# Reshaping an antibody against a plant B3 domain

The target is a TF-B3 domain-containing protein from the mallow family, Malvaceae, and the sequence here may be just one domain of it. The binding site lies mostly on beta strands, with some loop and helix residues.

Target sequence: MELCSKILKRTDVEVRLSFPTATMRKHFRLDQEGGKSVDFKVTDKYAKVWPFRLYTRNNGHPKPVLTKGWINFVKKNKLRVGDKVIFFVHENGDQLGIRVQRNIKLLGQEHWAEYM

Starting antibody Fv: VH: QVQLQESGPGLVKPSETLSLTCTVSGGSISSDNNDWGWIRQPPGKGLEWIGSIFDLEFTFYNPSLKSRVTISVDTSKNQFSLKMNSMTAADTAVYYCARLLQEYYSDSGYRYTEDKEYWGQGTLVTVSS VL: QSALTQPPSVSGAPGQRVAISCTGSSAYIGPGKSVHWYQQLPRTAPKLLIYGKSNRPSGVPDRFSGSQSGTSASLVITGLQPEDEADYFCQSSLFILGLVVFGTGTKVTVL

Predicted structure:
């Protein structure tokens, strides 16, 4: 089950991932702990585990970001602006996966190809 | 091949901080995808996971103990450590360090690290005035 | 108020079959939350006995078997031997948040 996806912008590749708030807040129950960090794990398609830190701000509109672990993931997997990152829950219900798709042009049409 | 050894004081006074160290030999603590954990067992009772450190930096704690526990790593000594504040008599237990079993999903289904799971022999910590 | 509940004790004569249950809520046992089993001989550290519901590590006799259905898991020992007298713990993990939970433990007595 897909939780969310995002097409990476420059800030997402260089600094941190700005995380879609509605779905991920509900899944992790983050709206219970404003101004808090939650560490969590995801698996990629190669069975490698990637730990991330999700941070929510104290005041005003709580928009969570992935702060720790994200740029390491970007660098080691050579992600770039325009890649689509997909977070999903495996059919088991309690394991989180990450996939990356890259836009390619095939026969004059744009396609999302599985990158990782 | 990998061996784990707990070290630290056997006696701690109430309200003070416990510090334990686990020395890893026969392998490197810096290897990827390892979950280095602390587990305790009060005499005659069950096992309680205290917490773990994953990938050297990411810590996960038992919610009931989280407020008084810190786990850290010293890669130069190939060690990881437990600090537990505000000790009471209820914290008297055998303390184990371990490289814990991992379960994760892959392209070929569920994967496990059963060949890397290993426990230290444990060290008794008594909290007494 | 353990999240994984086991009977405190079970017993059997040599050669008999014993079964140990491990029950929890769907938060702890279910799809993606496989149950593992540990054997703890007296005065020793726990040893992995069964992983991923039903798999045996190398060196574990085939008289030990595990199963899992719904929110319950079971460890079965057939052909019970005197050396099987030990404490047995089930365990599950909440992968996303990295949490580890042990069952309440079961003492197996060989009569």

All complexes described here are models, so both the contacts and the binding outcomes are predictions rather than measurements. Antibody residues are labelled VH or VL and numbered sequentially along each chain. Each variant is built from, and compared with, the best design so far, called the reference.

## 1. VH Y105F and VL P31I

Q: What comes of removing a hydroxyl in CDR-H3 and a proline in CDR-L1?

A: With VH Y105F and VL P31I, predicted affinity holds about level, and the start remains the reference. VH Phe105 still lies against target His90 and adds packing on Phe88 and Gln95, while its backbone hydrogen bond moves from target Gln95 to Thr43. VL Ile31 touches target Asn92, as the proline does.

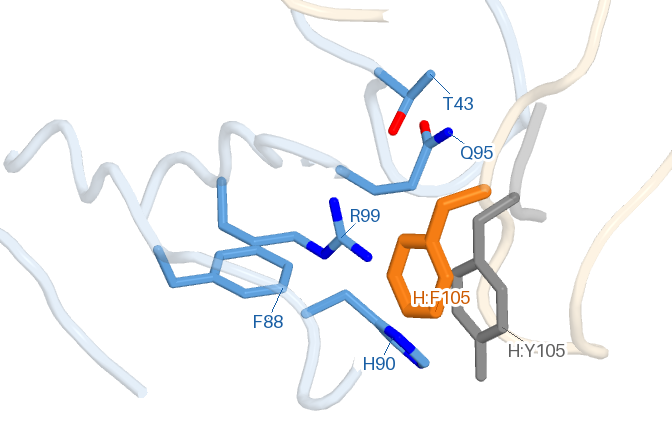
VH Y105F, with the old side chain gray and the new one orange, beside target Thr43, Phe88, His90 and Gln95 in blue. Dashes in these pictures mark polar contacts in a single prediction; the description keeps to bonds found in a majority of the models.

## 2. VH D55N and VL K33D

Q: What if one charge is neutralized and another reversed?

A: Computed binding drops sharply with VH D55N and VL K33D. In the reference, VH Asp55 only grazes target Pro51, and VL Lys33 rests against target Asp94. Two neighbouring aspartates could repel each other, but the variant cannot be placed reliably enough to check.

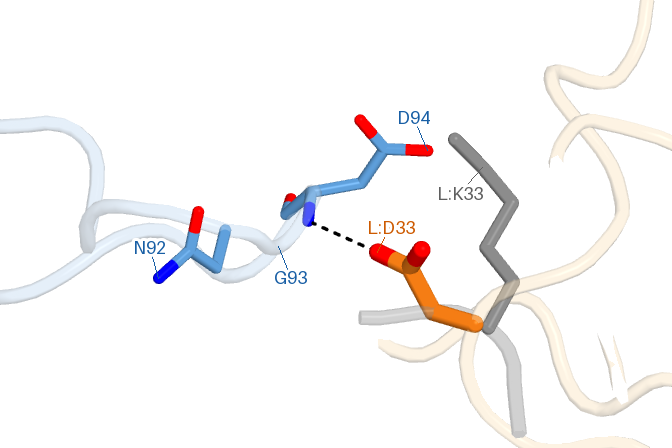
VL K33D with target Asn92, Gly93 and Asp94.

## 3. VH E57D and F58N

Q: How does CDR-H2 respond to smaller side chains?

A: VH E57D and F58N are predicted to impair binding severely. VH Glu57 forms a salt bridge with target Lys68, and VH Phe58 sits against target Asp39, Pro51, Phe52 and Lys68. No dependable complex emerges, though a small amide seems unlikely to cover the same surface as the ring.

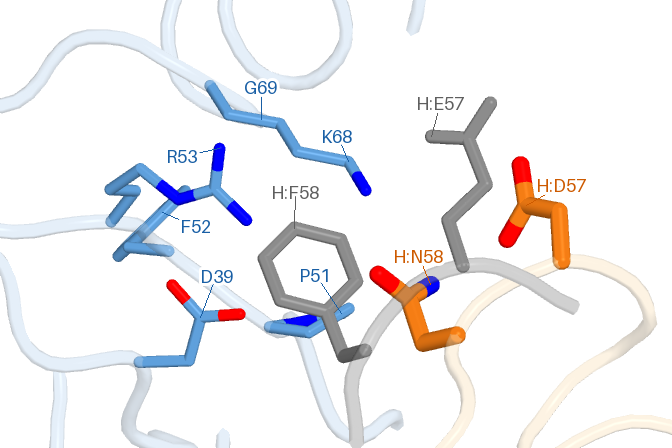
VH F58N and E57D with target Asp39, Pro51, Phe52 and Lys68.

## 4. VH D35K and VL G98L

Q: What do larger residues do near target Lys41?

A: The modelled interaction gets much weaker with VH D35K and VL G98L. Both original residues just brush target Lys41. The new lysine may repel it, and leucine may crowd a spot that suits glycine, but the antibody's position is too uncertain to tell.

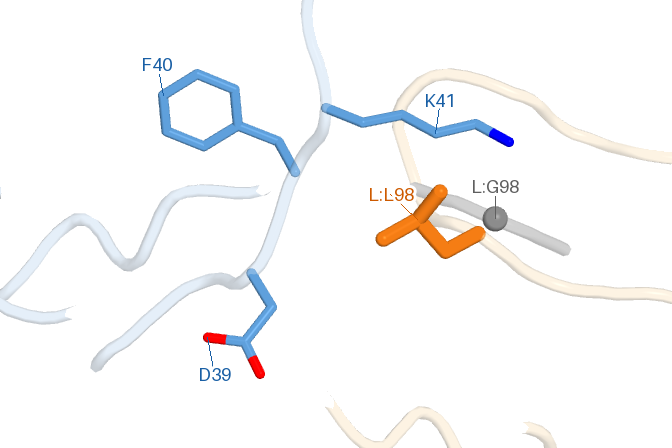
VL G98L with target Asp39, Phe40 and Lys41.

## 5. VH F60L and Y105H

Q: What happens when leucine and histidine replace two aromatic contacts?

A: Predicted affinity falls steeply with VH F60L and Y105H. The changes replace the phenyl ring on target Asp39 and Lys41 and shrink the ring on target His90. Lost packing is a plausible cause, although there is no trustworthy pose to confirm it.

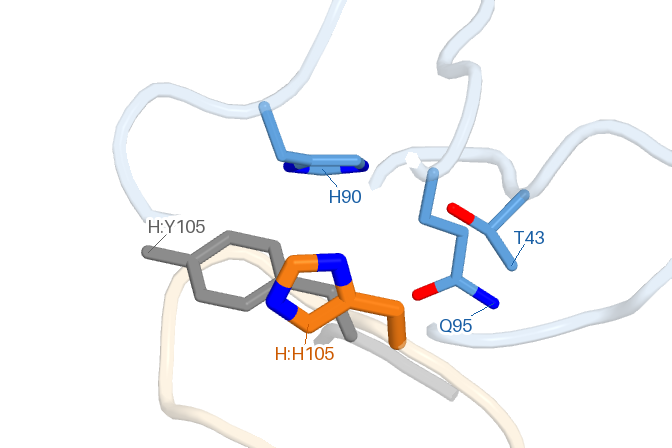
VH Y105H with target Thr43, His90 and Gln95.

## 6. VH T113S and VL I96K

Q: How does a charged side chain in CDR-L3 fare, paired with a serine in CDR-H3?

A: VH T113S and VL I96K are predicted to improve binding, and this variant becomes the reference. VL Lys96 keeps the isoleucine's packing on target Phe28, Asp94 and Leu96, plus the backbone pairing with target Lys41. It leaves target Gln95 but adds hydrogen bonds to target His27 and the Gly93 backbone.

Lysine probably fits because its hydrocarbon stem can pack while its tip reaches polar partners. VH 113 has no steady contact before or after, though its effect is not tested separately.

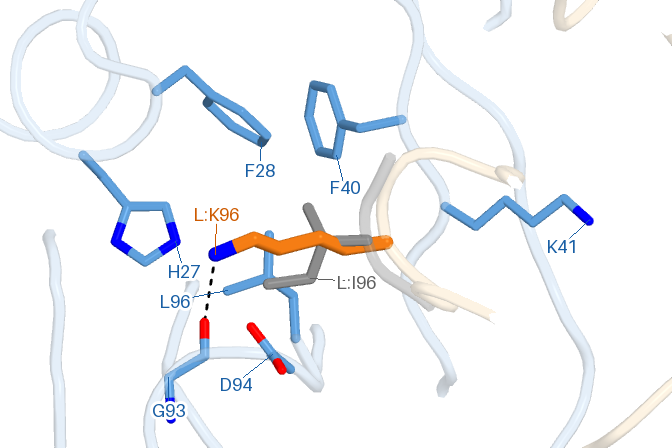
VL I96K with target His27, Phe28, Lys41, Gly93 and Asp94.

## 7. VH E57R and S106P

Q: What follows from a charge reversal in CDR-H2 and a proline in CDR-H3?

A: Computed binding goes up with VH E57R and S106P, and both carry forward. In the current reference, VH Glu57 holds target Lys68 only through a backbone hydrogen bond. Arginine keeps that bond and adds packing, despite the like charge. VH Pro106 settles onto target Ala47, which serine hardly reaches, and may stiffen the loop. The VL Lys96 backbone also gains a hydrogen bond to target Asp94.

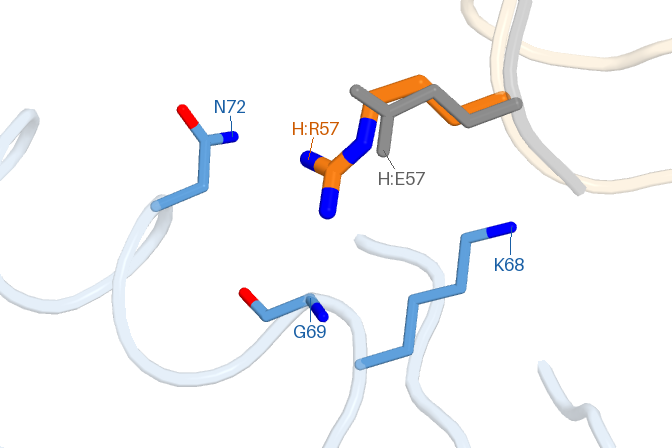
VH E57R with target Lys68, Gly69 and Asn72.

## 8. VH R57K and F58E

Q: What does a lysine and glutamate pair do in CDR-H2?

A: VH R57K and F58E make the modelled interaction far weaker, leaving no reliable pose. Lysine preserves the arginine's charge, so suspicion falls on the glutamate, which replaces a broadly packed ring with an acid near target Asp39.

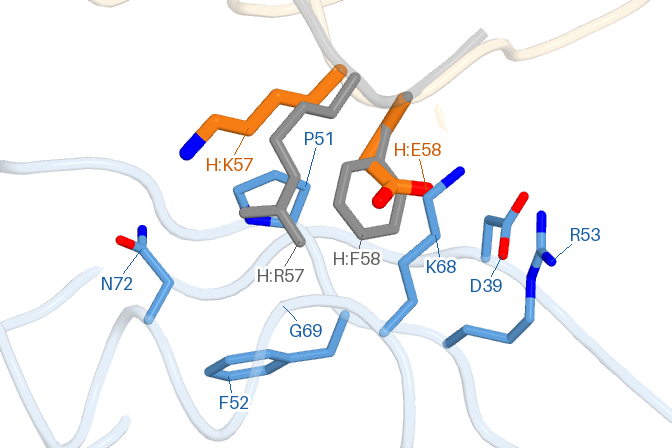
VH F58E and R57K with target Asp39, Pro51, Phe52 and Lys68.

## 9. VL L94H and K96A

Q: What if CDR-L3 gains a histidine and its lysine is trimmed?

A: Predicted affinity falls a long way with VL L94H and K96A. VL Ala96 retains the backbone pairing with target Lys41 and touches target Leu96, but loses target His27, Phe28, Gly93 and Asp94. This suggests that the long side chain matters. However, VL His94 also gives up a faint contact with target Asp94, and contacts shift in other loops.

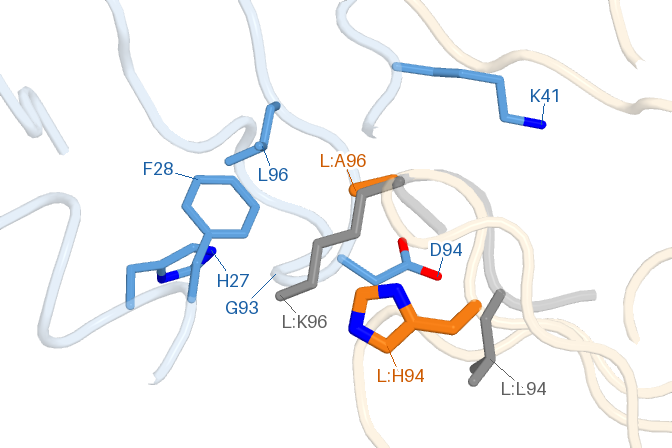
VL K96A and L94H with target His27, Phe28, Lys41 and Asp94.

## 10. VH R57L and VL L97V

Q: How do shorter, nonpolar side chains perform at these positions?

A: With VH R57L and VL L97V, computed binding goes down. VH Leu57 keeps the backbone hydrogen bond to target Lys68 but no longer packs against it. VL Val97 leaves target Phe28 and only skims Val38 and Asp39. Either loss could contribute.

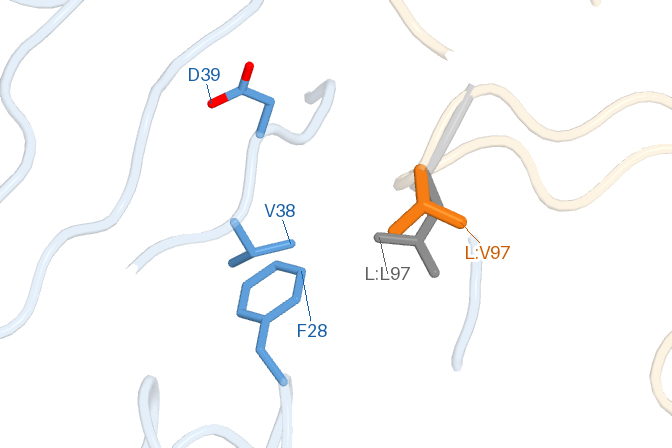
VL L97V with target Phe28, Val38 and Asp39.

## 11. VL G32F and L97Y

Q: What do extra aromatic rings bring to VL?

A: VL G32F and L97Y are predicted to impair binding greatly. VL Phe32 trades a backbone hydrogen bond to target Asn92 for packing on Glu91 and Asn92, while VL Tyr97 reaches target Phe28 and Val38. Meanwhile, VH Asp32 loses its salt bridge to target Lys48, and VH Gln102 its hydrogen bond to target Lys41. The added bulk may shift how the whole antibody sits.

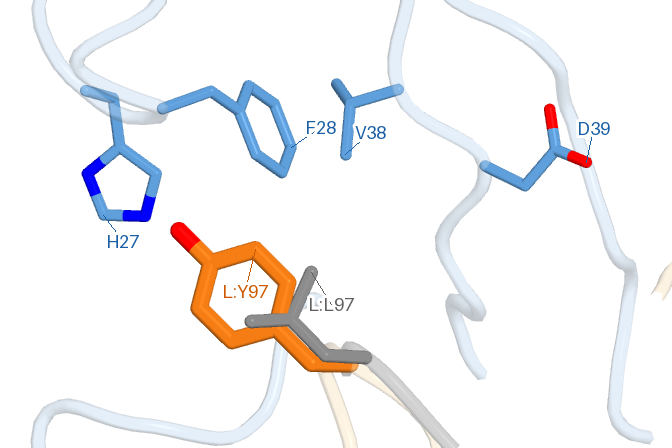
VL L97Y with target His27, Phe28, Val38 and Asp39.

## 12. VL S93K and L97V

Q: How does the valine behave alongside a different change?

A: Computed binding is essentially unchanged by VL S93K and L97V, so the reference stays. VL Lys93 finds no steady partner, VL Val97 loosens its contact with target Phe28, and VL hydrogen bonds to target Asn92, Gly93 and Asp94 disappear. These losses do not explain the neutral result, which hints that VH R57L contributes to the decline in variant 10.

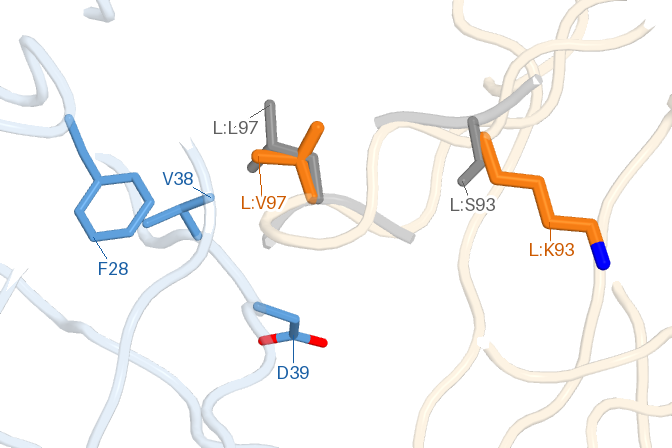
VL L97V and S93K with target Phe28, Val38 and Asp39.

## 13. VH S30I and Y104M

Q: What is the effect of isoleucine in CDR-H1 and methionine in CDR-H3?

A: Predicted affinity rises with VH S30I and Y104M, making this the new reference. VH Met104 covers target Ala47 and Val49 as tyrosine does, and VH Ile30 makes no steady contact. Elsewhere, VH Asn33 gains a hydrogen bond to the target Ala47 backbone, VH Asp55 meets target Pro51, and VH Phe60 meets target Phe40, while VL Phe95 leaves target Thr43. Flexible methionine may let nearby loops settle closer, but neither change is isolated.

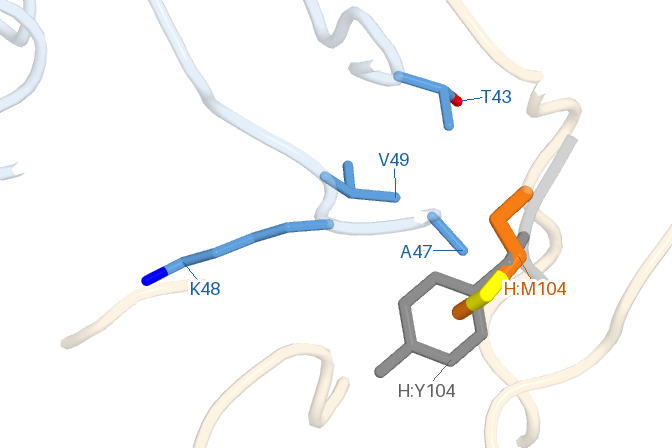
VH Y104M with target Thr43, Ala47, Lys48 and Val49.

## 14. VH N33K and F60Y

Q: What happens when VH gains a charge and a hydroxyl?

A: The modelled interaction weakens markedly with VH N33K and F60Y. VH Asn33 hydrogen bonds to the backbone of target Ala47 and Val49, whereas lysine merely grazes target Lys48. VH Tyr60 keeps target Asp39 and Lys41 but loses Phe40. A new salt bridge from VH Asp35 to target Lys41 apparently cannot offset these losses and others in CDR-L3.

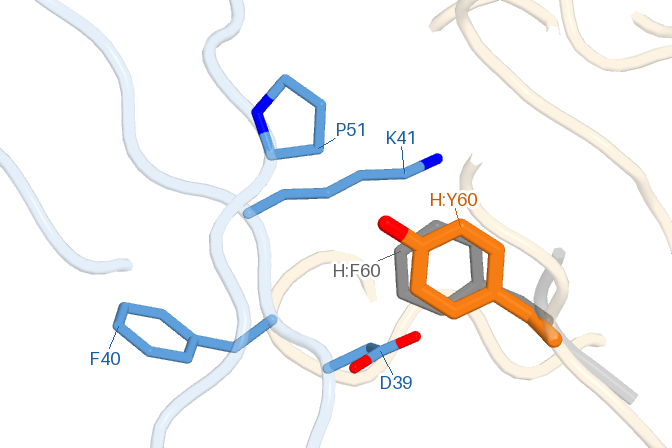
VH F60Y with target Asp39, Phe40, Lys41 and Pro51.

## 15. VH F58L and Y105L

Q: How do leucines compare with the rings at these sites?

A: Predicted affinity falls with VH F58L and Y105L. VH Leu58 keeps much of the ring's footprint but misses target Arg53 and Gly69. VH Leu105 lies against target Thr43, Ala47 and His90, without the backbone hydrogen bond to Thr43. The decline is milder than in variants with polar residues at VH 58, consistent with a preference for hydrophobic bulk.

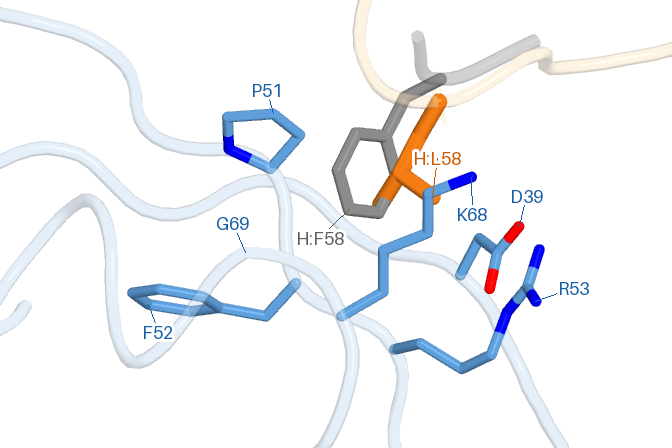
VH F58L with target Pro51, Phe52, Arg53, Lys68 and Gly69.

## 16. VH F60T and VL S93K

Q: What does threonine in CDR-H2 do together with another lysine in CDR-L3?

A: Computed binding goes down heavily with VH F60T and VL S93K. VH Thr60 loses the ring's hold on target Asp39, Phe40 and Lys41, and VL Lys93 again has no steady contact. Because VL S93K is tolerated in variant 12, the missing ring is the likelier cause.

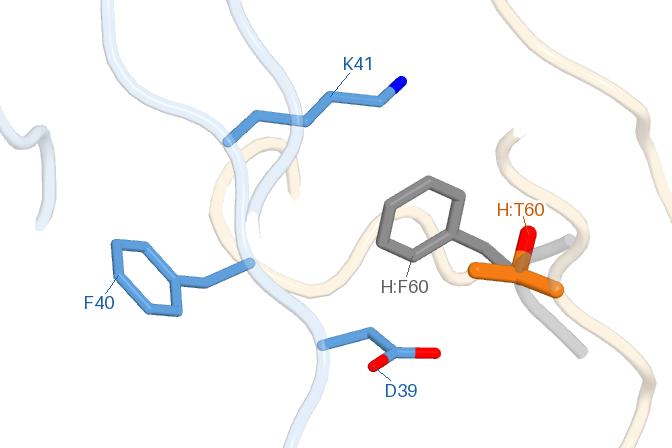
VH F60T with target Asp39, Phe40 and Lys41.

## What this target wants

Variant 13 is the best overall, with predicted affinity far above the start. It carries VH S30I, E57R, Y104M, S106P and T113S, plus VL I96K.

Final design: VH: QVQLQESGPGLVKPSETLSLTCTVSGGSIISDNNDWGWIRQPPGKGLEWIGSIFDLRFTFYNPSLKSRVTISVDTSKNQFSLKMNSMTAADTAVYYCARLLQEMYPDSGYRYSEDKEYWGQGTLVTVSS VL: QSALTQPPSVSGAPGQRVAISCTGSSAYIGPGKSVHWYQQLPRTAPKLLIYGKSNRPSGVPDRFSGSQSGTSASLVITGLQPEDEADYFCQSSLFKLGLVVFGTGTKVTVL

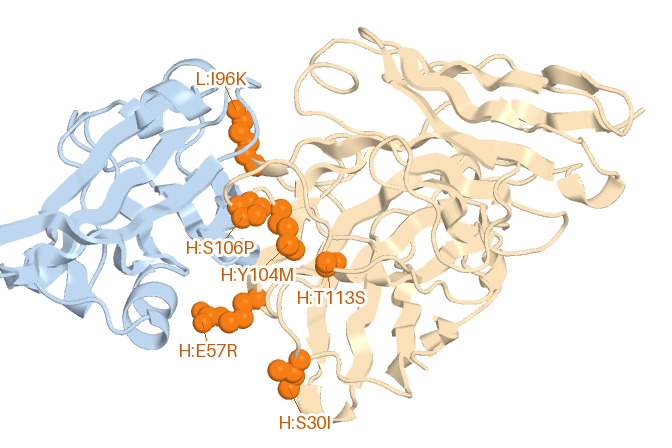
The final complex, with the target pale blue, the antibody pale orange and the changed side chains as orange spheres.

The predictions favor an aromatic CDR-H2 over the target strands bearing Asp39, Lys41 and Pro51. Every variant replacing VH Phe58 or Phe60 fares worse, although each includes a second change. VH Phe54 and VL Phe95 also cover target Lys41 and Val49, but are never varied.

Around those rings, the models favor lysine at VL 96, combining packing with hydrogen bonds to target His27 and Gly93, and asparagine at VH 33 for the target backbone. Arginine at VH 57 appears to suit target Lys68, as methionine and proline at VH 104 and 106 suit target Ala47. VH 105 seems to accept tyrosine or phenylalanine.

The predictions argue against small or polar replacements for the CDR-H2 rings and against shortening VL Lys96. More tentatively, they disfavor an acid facing target Asp94, added bulk or positive charge beside target Lys41, and extra VL rings that gain local contact while polar bonds are lost elsewhere.